# Reworking the Loops of a Nanobody Against a DUF4258 Domain Protein

The target is a DUF4258 domain-containing protein from a Campylobacterota bacterium, and the sequence used here may be only one domain of it. The binder is a nanobody, a single antibody domain that grips its target mainly through three loops, CDR1, CDR2 and CDR3. Nothing here was measured at the bench: the structures and the effects on binding are all computed. Residues are numbered sequentially along each chain, not by an antibody scheme.

Target sequence: MIKFTRHSLERMNNRGISKEMIMLTIQYGENIKDKIILNCKIIKNILTKVNVEMKSKLLKLLDKGGITVVMADDASIITVYNCNR

Starting design: QVQLVESGGGLVQPGGSLRLSCAASGFTISIRYMGWFRQDPGKEREFVAALNGILGITAYADSVKGRFTISRDNAKNTLYLQMNNPKPEDTAVYYCARLRSGIYMAPAGDADYWGQGTQVTVSS

In silico complex, binder last:
């Protein structure tokens, strides 16, 4: 089960990042060290490979510039931040 | 240091079963994308199965669907491949891998770490 730290909840609120956006990032992002990255390049690369419903969700995330999720070893989310547009 | 050590390979009869294990060290598999690949000599590594360790989502190559099951034991930090009803064409060296992305049917180039492999031979 995914857990959110107090720090990650504050970052989500301050940056307009929803739990849905985090789930999309974990599902489709790239895992590098302790980060999962779903940036604009990665989103664009997968848009042609998903169904219409998922494409719509990814396009909304693309408009926000994508996100990066930082995770601890126990699957808790330490922090989140927007990628560059 | 990241290390993946496969075990459990060997000779199996068609229609039998075999379970492969992959002991991971240097990282926690419950927050990673993991996969199994296989290779015949002189060929490229072929995708077999993947597990998104965070979401519990699995994916399989069409050739093994319904016969093979990927799973894990987070307490042992170990990935498994249960091989039921193996066929002679399943004969290969099987590799455990850590993957960069959670996208289905990951190509071999998506892996950042590989085990050394374990031989599975299905008698003809």
């Amino acid at each position: 089960m995914i857990k959110f730290t107090r720090h990650s909840l504050e970052r989500m609120n301050n940056r307009g990042i929803s739990k849905e956006m985090i789930m999309l990032t974990i599902q489709y992002g790239e895992n590098i060290k302790d980060k999962i990255i779903l940036n604009c390049k990665i989103i664009k690369n997968i848009l042609t490979k998903v169904n219409v419903e998922m494409k719509s969700k990814l396009l909304k995330l693309l408009d926000k510039g994508g996100i990066t999720v930082v995770m601890a070893d126990d699957a808790s989310i330490i922090t989140v931040y927007n990628c560059n547009r | 240091q990241v290390q993946l050590v496969e075990s459990g390979g060997g000779l199996v009869q068609p229609g039998g079963s075999l379970r492969l294990s992959c002991a991971a060290s240097g990282f926690t598999i419950s927050i990673r994308y993991m996969g199994w690949f296989r290779q015949d000599p002189g060929k490229e590594r072929e995708f077999v199965a993947a597990l998104n360790g965070i979401l519990g989502i699995t994916a399989y190559a069409d050739s093994v669907k319904g016969r093979f099951t990927i799973s894990r034991d987070n307490a042992k930090n170990t990935l498994y491949l249960q091989m039921n009803n193996p066929k002679p064409e399943d004969t290969a060296v099987y590799y455990c891998a850590r993957l960069r992305s959670g996208i289905y049917m990951a190509p071999a180039g998506d892996a950042d770490y590989w085990g050394q492999g374990t031989q599975v031979t299905v008698s003809s």

In the modelled complex, all three loops of the starting design touch the target. In CDR2, the binder's Leu55 packs against the target's Met23, Ile26 and Gln27 on a helix, while Ile54 reaches the target's Ile2, Ile26 and Met71, and Ile57 rests on Gln27. Asn52 hydrogen-bonds to the backbone of the target's Ile26. In CDR1, the binder's Thr28 and Ile31 lie against the target's Asp73, Arg32 engages Asn31 and Lys33, and Tyr33 packs on Asn31 and hydrogen-bonds to the backbone of Ile26. In CDR3, the binder's Arg100 pairs backbone to backbone with the target's Asn31. Each mutant below is compared with the best design so far, which at the outset is this one.

1. The first mutant carries Leu55→Asp + Arg100→Tyr, and its predicted outcome is a large loss of affinity. In the starting design, the binder's Leu55 packs on the target's Met23, Ile26 and Gln27, and Arg100 contributes a backbone pairing with Asn31. With both mutations present, the model finds no dependable position for either new residue. A likely factor is that aspartate puts a negative charge where leucine had met largely nonpolar side chains, but the two mutations are not separated here. The starting design remains the best so far.

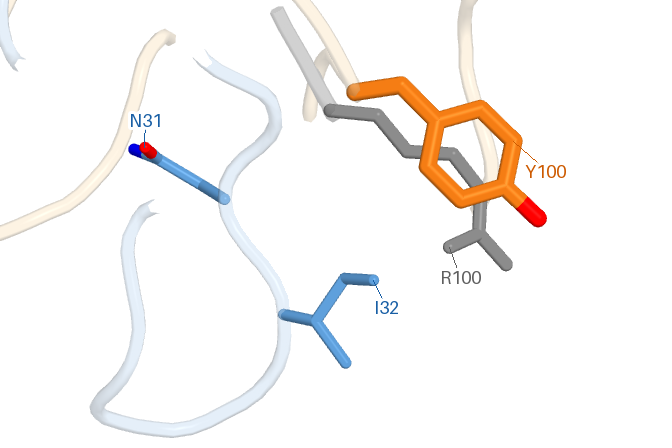
Close-up of Arg100→Tyr, with the old side chain in gray, the new one in orange and the target's Asn31 and Ile32 in blue. Throughout, dashed lines are the polar contacts of just the one model drawn; the description keeps to bonds found in a majority of the models.

2. It is the Thr28→Ser + Ser30→Gly mutant whose binding is assessed next, and that binding is predicted to be about on par with that of the best design so far. Both positions lie in CDR1, near the target's Asp73. Thr28 packs on this aspartate, and serine in its place makes only a slight contact. Ser30 had little contact with Asp73 to begin with, and glycine keeps none that is steady. The inference is that these small side chains contribute little to the predicted hold. The mutations are not carried forward.

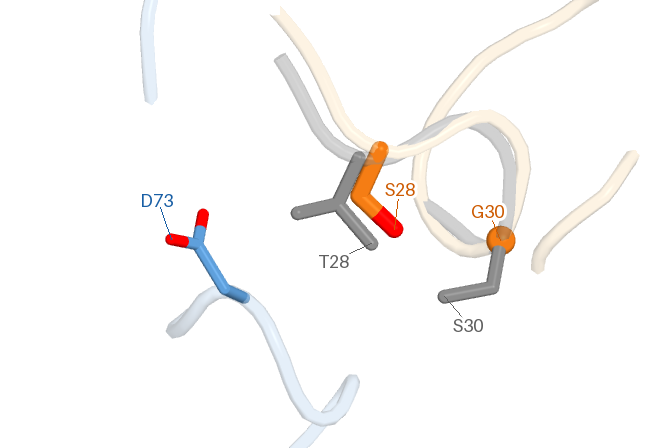
Close-up of Thr28→Ser and Ser30→Gly, beside the target's Asp73.

3. Carrying Ile31→Leu + Ile54→Pro + Ser101→Thr + Ile103→Ser, the binder is predicted to be roughly unchanged in binding relative to the best design so far. In CDR1, Leu31 covers the same target residues as Ile31 did, Asp73 and Ala75. In CDR2, Pro54 keeps its packing on the target's Ile26 and Met71 but gives up Ile2, and nearby Ile57 loses its contact with Gln27. In CDR3, Thr101 now packs on the target's Glu30, and Ser103 gains a backbone pairing with Gln27. Gains and losses may simply offset one another. The starting design stays in place.

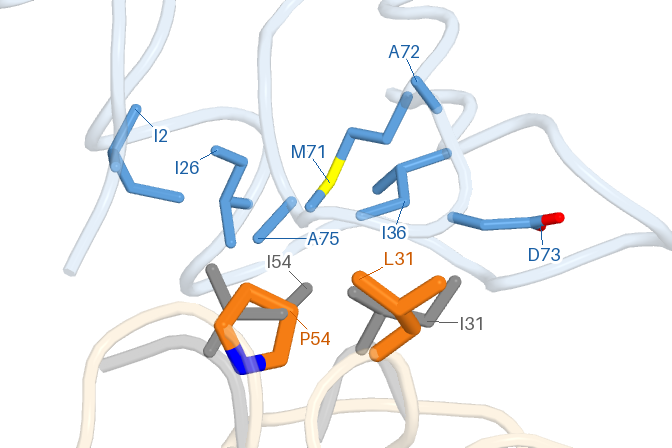
Close-up of Ile31→Leu and Ile54→Pro, with the target's Ile2, Ile26, Ile36, Met71, Ala72, Asp73 and Ala75.

4. Once Leu55→His + Arg100→Lys is introduced, the binder becomes, by prediction, a much weaker binder. Leu55 had packed on the target's Met23, Ile26 and Gln27, and Arg100 had paired through its backbone with Asn31. Neither His55 nor Lys100 is placed with any confidence. Histidine is more polar than leucine, which may suit the neighborhood of Met23 and Ile26 poorly, although Lys100 changes at the same time and could share the blame. The best design so far is still the starting one.

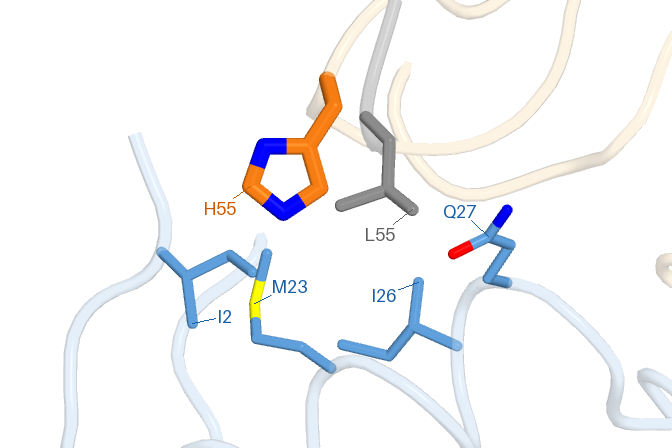
Close-up of Leu55→His, with the mutant laid onto the earlier design's pose and the target's Ile2, Met23, Ile26 and Gln27 shown.

5. The complex between the target and the Arg100→Asn mutant is predicted to bind about as tightly as the best design so far. This mutation stands alone, so the result belongs to position 100. Arg100 pairs with the target's Asn31 through its backbone, and Asn100 makes the same pairing. Since the backbone supplies this contact, it is reasonable to infer that the side chain can change here at little cost. The mutant is not adopted, and arginine remains at position 100.

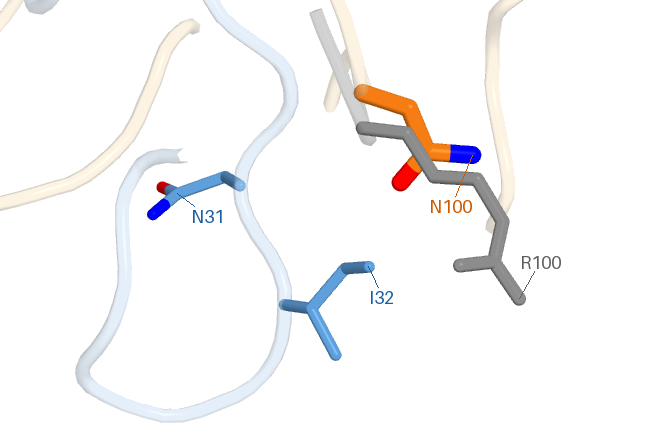
Close-up of Arg100→Asn, with the target's Asn31 and Ile32.

6. The change is Leu55→Phe + Gly102→Val, and the binder's hold on the target is predicted to become much looser. Leu55 packs on the target's Met23, Ile26 and Gln27, while Gly102, in CDR3, only grazes Gln27 and Gly29. In the mutant, neither Phe55 nor Val102 settles into a reliable position. Phenylalanine is nonpolar like leucine but bulkier, so its size may be a problem beside the helix. Valine at 102 is also larger than glycine, and the pair cannot be untangled. The starting design is kept.

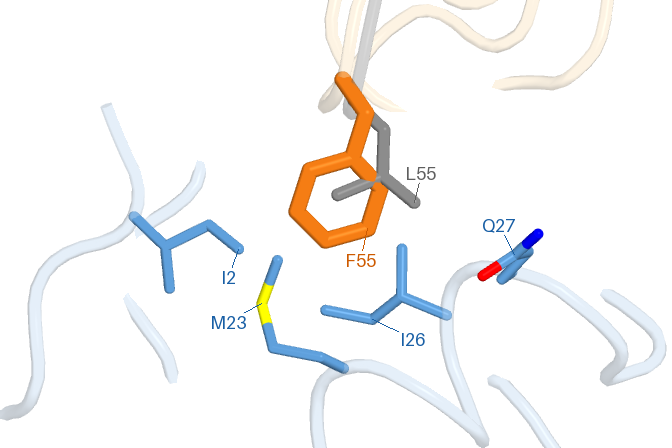
Close-up of Leu55→Phe, with the mutant laid onto the earlier design's pose and the target's Ile2, Met23, Ile26 and Gln27 shown.

7. For Ile31→Arg + Ser101→Gln, the predicted outcome is a gain of affinity. Ile31 had packed on the target's Asp73 and Ala75. Arg31 forms a salt bridge with Asp73, hydrogen-bonds through its side chain to the backbone of Met71 and Ala72, and makes a backbone hydrogen bond to Asn31. In CDR3, Ser101 had little contact, whereas Gln101 packs on the target's Glu30. One loss is Ile54's packing on Ile2. Arginine's positive charge plausibly suits the negative Asp73, though the share owed to Gln101 is unknown. This mutant becomes the best design so far, and both mutations are carried forward.

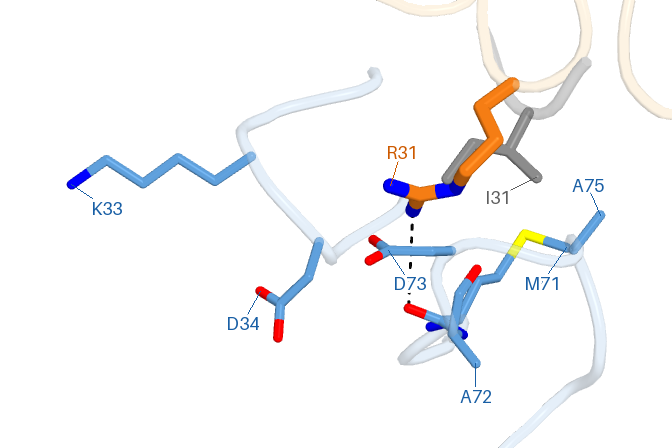
Close-up of Ile31→Arg, with the target's Lys33, Asp34, Met71, Ala72, Asp73 and Ala75.

8. It is the Arg32→His mutant that is assessed here, and its binding is predicted to be far stronger than that of the best design so far. Arg32 had hydrogen-bonded to the target's Asn31 and packed on it, yet His32 hardly meets that residue. The gains appear next door, where the binder's Arg31 now hydrogen-bonds to the target's Asn31 and to the backbone of Lys33. Tyr33 loses a hydrogen bond to the backbone of Gly29. A possible reason is that replacing Arg32 relieves the repulsion between two adjacent positive charges. His32 is carried forward in the new best design so far.

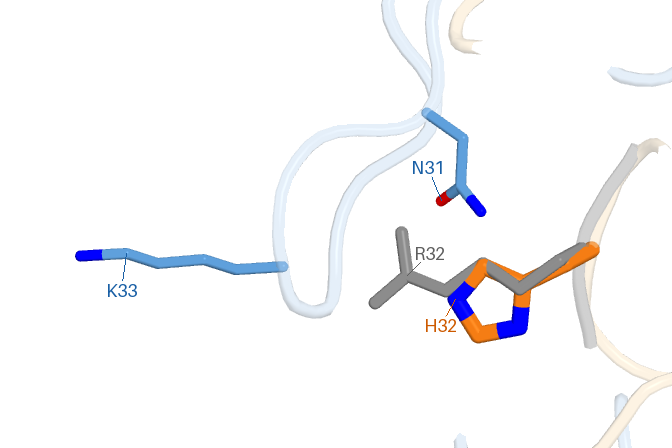
Close-up of Arg32→His, with the target's Asn31 and Lys33.

9. Carrying Arg31→Ser + Leu55→Gly + Ile57→Thr + Gln101→Ser, the binder is predicted to be badly impaired in binding relative to the best design so far. Arg31 had bonded to the target's Asn31 and to the backbone of Lys33, Met71 and Ala72. Leu55 had packed on Ile2, Met23, Ile26 and Gln27, Ile57 on Gln27, and Gln101 on Glu30. None of the four replacements is confidently placed. All four are smaller than the residues they replace, so lost contact surface is a fair suspicion, but no single mutation can be held responsible. The best design so far is unchanged.

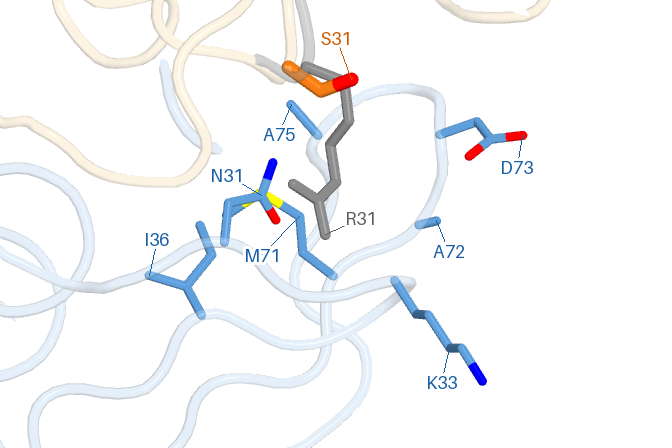
Close-up of Arg31→Ser, with the mutant laid onto the earlier design's pose and the target's Asn31, Lys33, Ile36, Met71, Ala72, Asp73 and Ala75 shown.

10. Once Ser30→Trp + Arg31→Met + Arg100→Ser + Gln101→Tyr is introduced, the binder becomes a much weaker binder in the predictions. Several contacts are in fact gained: Trp30 packs on the target's Asp74 and Ala75, and Tyr101 hydrogen-bonds to Glu30 and packs on Ile42. Met31, however, keeps only its backbone hydrogen bond to Asn31 and some packing on Asp73. Gone are Arg31's side-chain bonds to Asn31 and to the backbone of Lys33, Met71 and Ala72. Ser100 keeps the backbone pairing with Asn31 but loses Arg100's salt bridge with Glu30. Methionine's lack of charge and polarity may matter most, though the four mutations are not separated. None is kept.

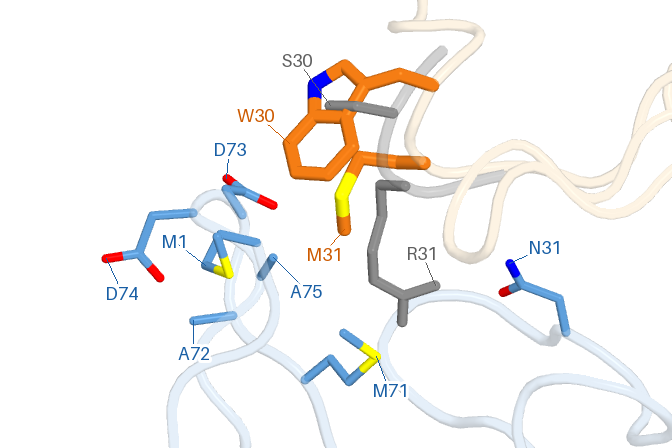
Close-up of Arg31→Met and Ser30→Trp, with the target's Met1, Asn31, Met71, Ala72, Asp73, Asp74 and Ala75.

11. The complex between the target and the Arg31→Thr + His32→Tyr + Leu55→Ile + Gln101→Ser mutant is predicted to bind far less tightly than the best design so far. Before the change, Arg31 holds the target's Asn31, Lys33, Met71, Ala72 and Asp73, Leu55 packs against the helix, Gln101 lies on Glu30, and His32 does little. Afterward, no dependable placement is found for any of the four. Threonine cannot supply arginine's charge, which may contribute, but the cause could equally lie elsewhere in the set. The best design so far stands.

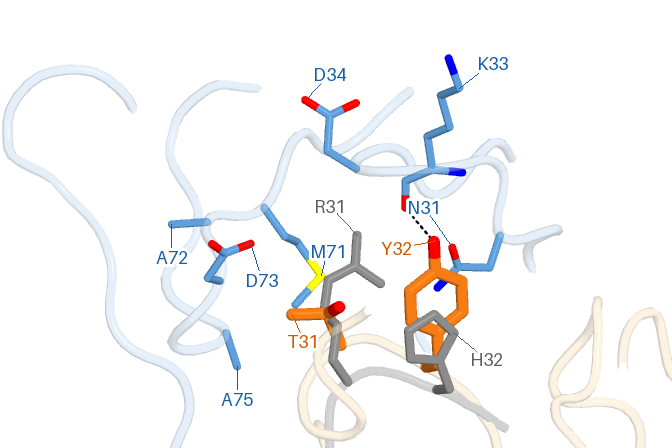
Close-up of Arg31→Thr and His32→Tyr, with the target's Asn31, Lys33, Asp34, Met71, Ala72, Asp73 and Ala75.

12. The change is Tyr33→Ile + Ile54→Met + Gln101→Met + Tyr104→Asn, and by prediction the binder's hold on the target is neither clearly tighter nor clearly looser. The binder shifts in its modelled position. Ile33 loses the hydrogen bond to the backbone of the target's Ile26 and most of the contact with Asn31. Met54 trades Ile26 for Asp73 and Ala75 while keeping Met71, and Met101 still packs on Glu30. Asn104 adds hydrogen bonds to Gln27 and Tyr28. Arg31 gains a salt bridge with Asp73 but drops several hydrogen bonds. The new polar contacts may compensate for those lost. The mutant is not carried forward.

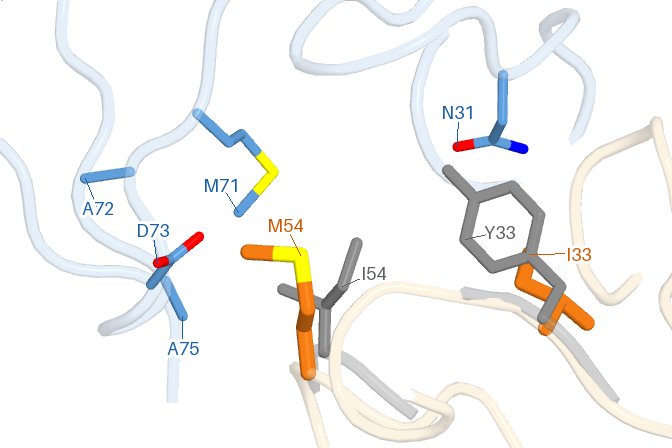
Close-up of Ile54→Met and Tyr33→Ile, with the old binder laid onto the new pose and the target's Asn31, Met71, Ala72, Asp73 and Ala75 shown.

13. For Leu55→Trp, the predicted outcome is a large loss of affinity. Here the mutation is alone, so the loss can be assigned to position 55. Leu55 packs on the target's Ile2, Met23, Ile26 and Gln27, and Trp55 finds no trustworthy position among them. Tryptophan is nonpolar enough for such company but much larger than leucine, so the likely trouble is bulk. Leucine stays.

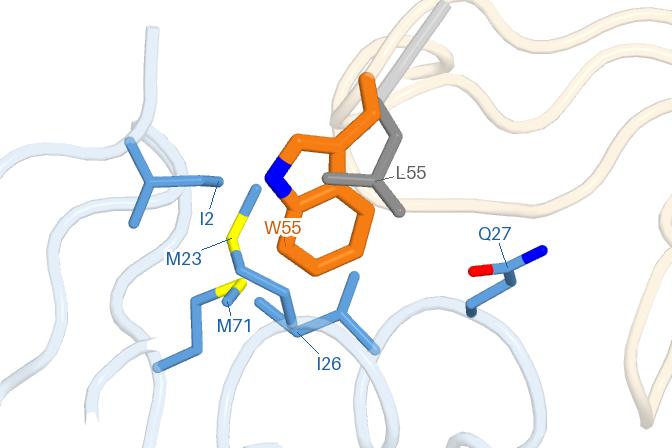
Close-up of Leu55→Trp, with the mutant laid onto the earlier design's pose and the target's Ile2, Met23, Ile26, Gln27 and Met71 shown.

14. It is the Arg31→Thr + His32→Tyr + Leu55→Ala + Gln101→Ser mutant whose binding is assessed now, and that binding is predicted to be far weaker than that of the best design so far. It differs from mutant 11 only at position 55, with alanine in place of isoleucine. Again the contacts of Arg31, Leu55 and Gln101 have no reliable successors. Alanine offers less nonpolar surface than leucine to the target's Met23 and Ile26, which may add to the loss, but the other three mutations remain possible causes. The best design so far is retained.

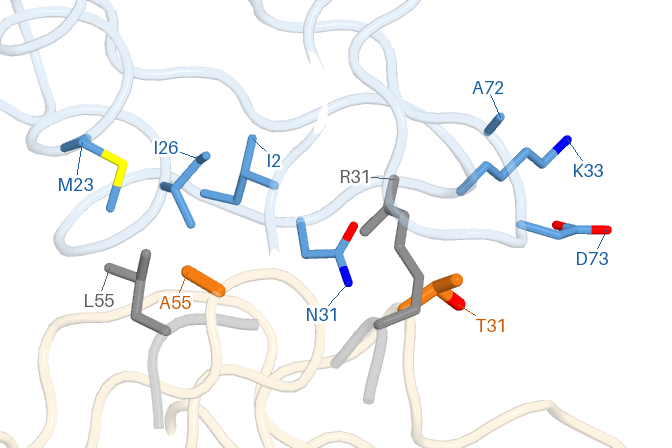
Close-up of Arg31→Thr and Leu55→Ala, with the target's Ile2, Met23, Ile26, Asn31, Lys33, Ala72 and Asp73.

15. Carrying Arg31→Lys + Tyr33→Trp + Ile54→Tyr + Tyr104→Arg, the binder is predicted to be severely impaired in binding relative to the best design so far. Arg31, Tyr33 and Ile54 all make contacts beforehand, the last with the target's Ile26 and Met71, while Tyr104 only brushes Gln27. None of the replacements is placed with confidence. Lysine keeps the positive charge at position 31, so loss of charge there does not explain the result, and the contacts do not show which mutation is at fault. All four are set aside.

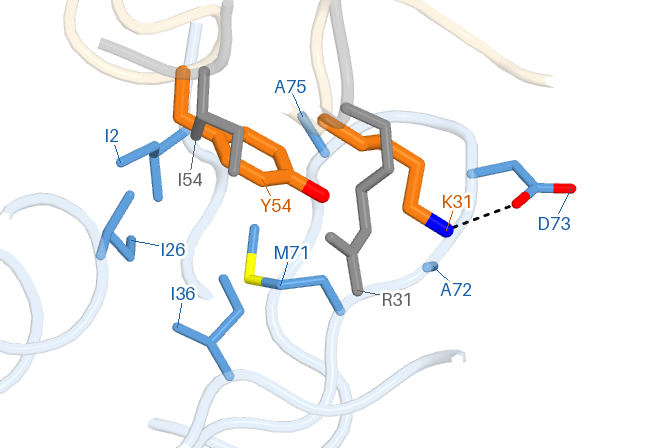
Close-up of Arg31→Lys and Ile54→Tyr, with the target's Ile2, Ile26, Ile36, Met71, Ala72, Asp73 and Ala75.

16. Once His32→Tyr + Ile57→Asn is introduced, the binder becomes, as far as the predictions can tell, neither a tighter nor a weaker binder. Tyr32 packs on the target's Asn31, which His32 scarcely met. Asn57 has only a faint contact with Gln27, where Ile57 had packed, and Arg31 loses its hydrogen bond to the backbone of Lys33. Tyrosine's larger aromatic surface may make up for what is lost nearby. The best design so far keeps His32 and Ile57.

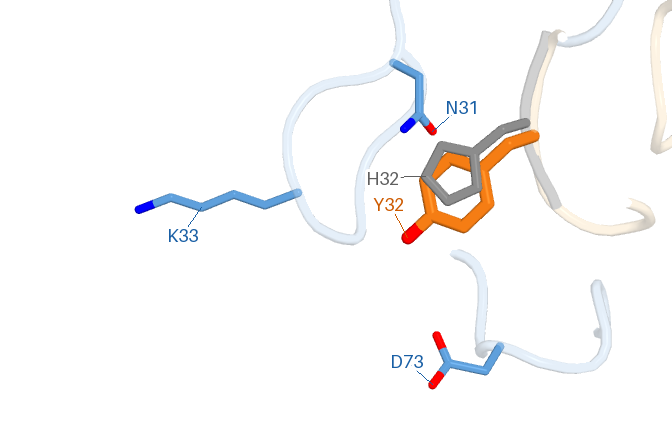
Close-up of His32→Tyr, with the target's Asn31, Lys33 and Asp73.

17. The complex between the target and the Arg100→Asn + Gly102→Pro + Met105→Lys + Pro107→Thr mutant is predicted to bind more tightly than the best design so far. Asn100 keeps the backbone pairing with the target's Asn31 but gives up Arg100's salt bridge with Glu30. Pro102 exchanges Gly102's backbone pairing with Gly29 for packing on Tyr28 and Gly29. Positions 105 and 107 have no steady contact before or after. Elsewhere, Gln101 gains a hydrogen bond to Glu30, Tyr33 one to the backbone of Gly29, and Tyr104 packs on Tyr28. Proline's added nonpolar surface may help, but the four mutations are not separated. All are carried forward in the new best design so far.

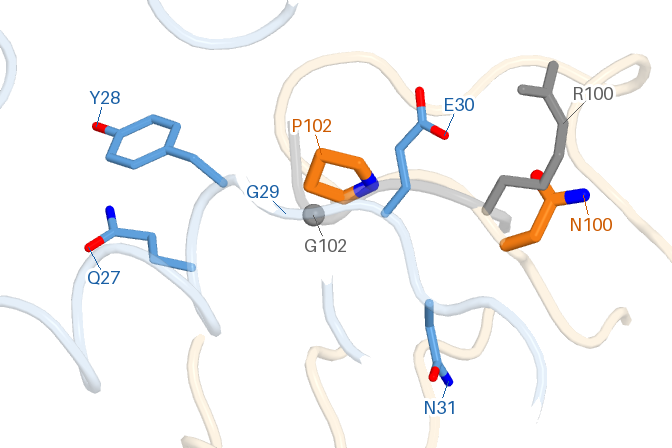
Close-up of Gly102→Pro and Arg100→Asn, with the target's Gln27, Tyr28, Gly29, Glu30 and Asn31.

Mutant 17 is the best design overall, predicted to bind far more tightly than the starting design. It combines Ile31→Arg, Arg32→His, Arg100→Asn, Ser101→Gln, Gly102→Pro, Met105→Lys and Pro107→Thr, and its interface is modelled with confidence.

Final design: QVQLVESGGGLVQPGGSLRLSCAASGFTISRHYMGWFRQDPGKEREFVAALNGILGITAYADSVKGRFTISRDNAKNTLYLQMNNPKPEDTAVYYCARLNQPIYKATAGDADYWGQGTQVTVSS

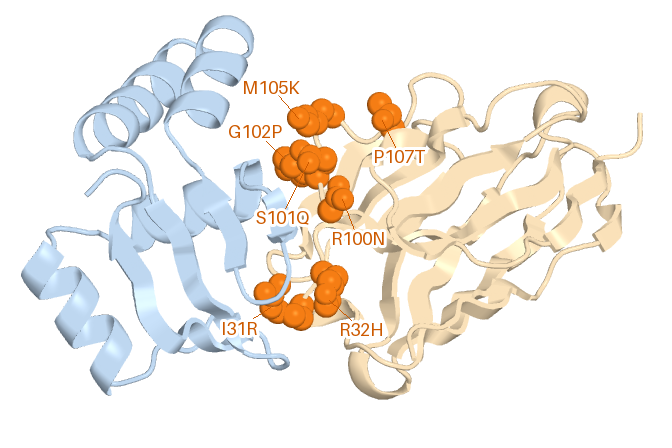
The whole final complex, with the target in pale blue, the binder in pale orange and the side chains that differ from the start as orange spheres.

What does this target want from a binder? The predictions favor leucine at position 55, a nonpolar side chain of moderate size against the target's Met23, Ile26 and Gln27. Every replacement tried there, whether charged, polar, smaller, larger or merely of another shape, comes with a large predicted loss, although only tryptophan was tested alone. Position 31 favors arginine, which reaches the target's Asn31, Lys33, Met71, Ala72 and Asp73. Serine, threonine, methionine and lysine all appear there in much weaker mutants, but always in company.

At position 32, histidine is clearly preferred to arginine beside Arg31, and tyrosine seems tolerable. Position 100 works mainly through its backbone, so asparagine serves as well as arginine when tested alone in the starting design. Gln101 and Pro102 belong to improved designs and touch the target's Glu30, Tyr28 and Gly29, but their separate worth is unproven. Position 54 accepts proline or methionine within mixed sets, which suggests some freedom in a nonpolar contact.

The predictions therefore advise leaving Leu55 and Arg31 alone, avoiding a second arginine at 32, and not judging a mutant by its new contacts: mutant 10 gains several and is still predicted to bind far less tightly.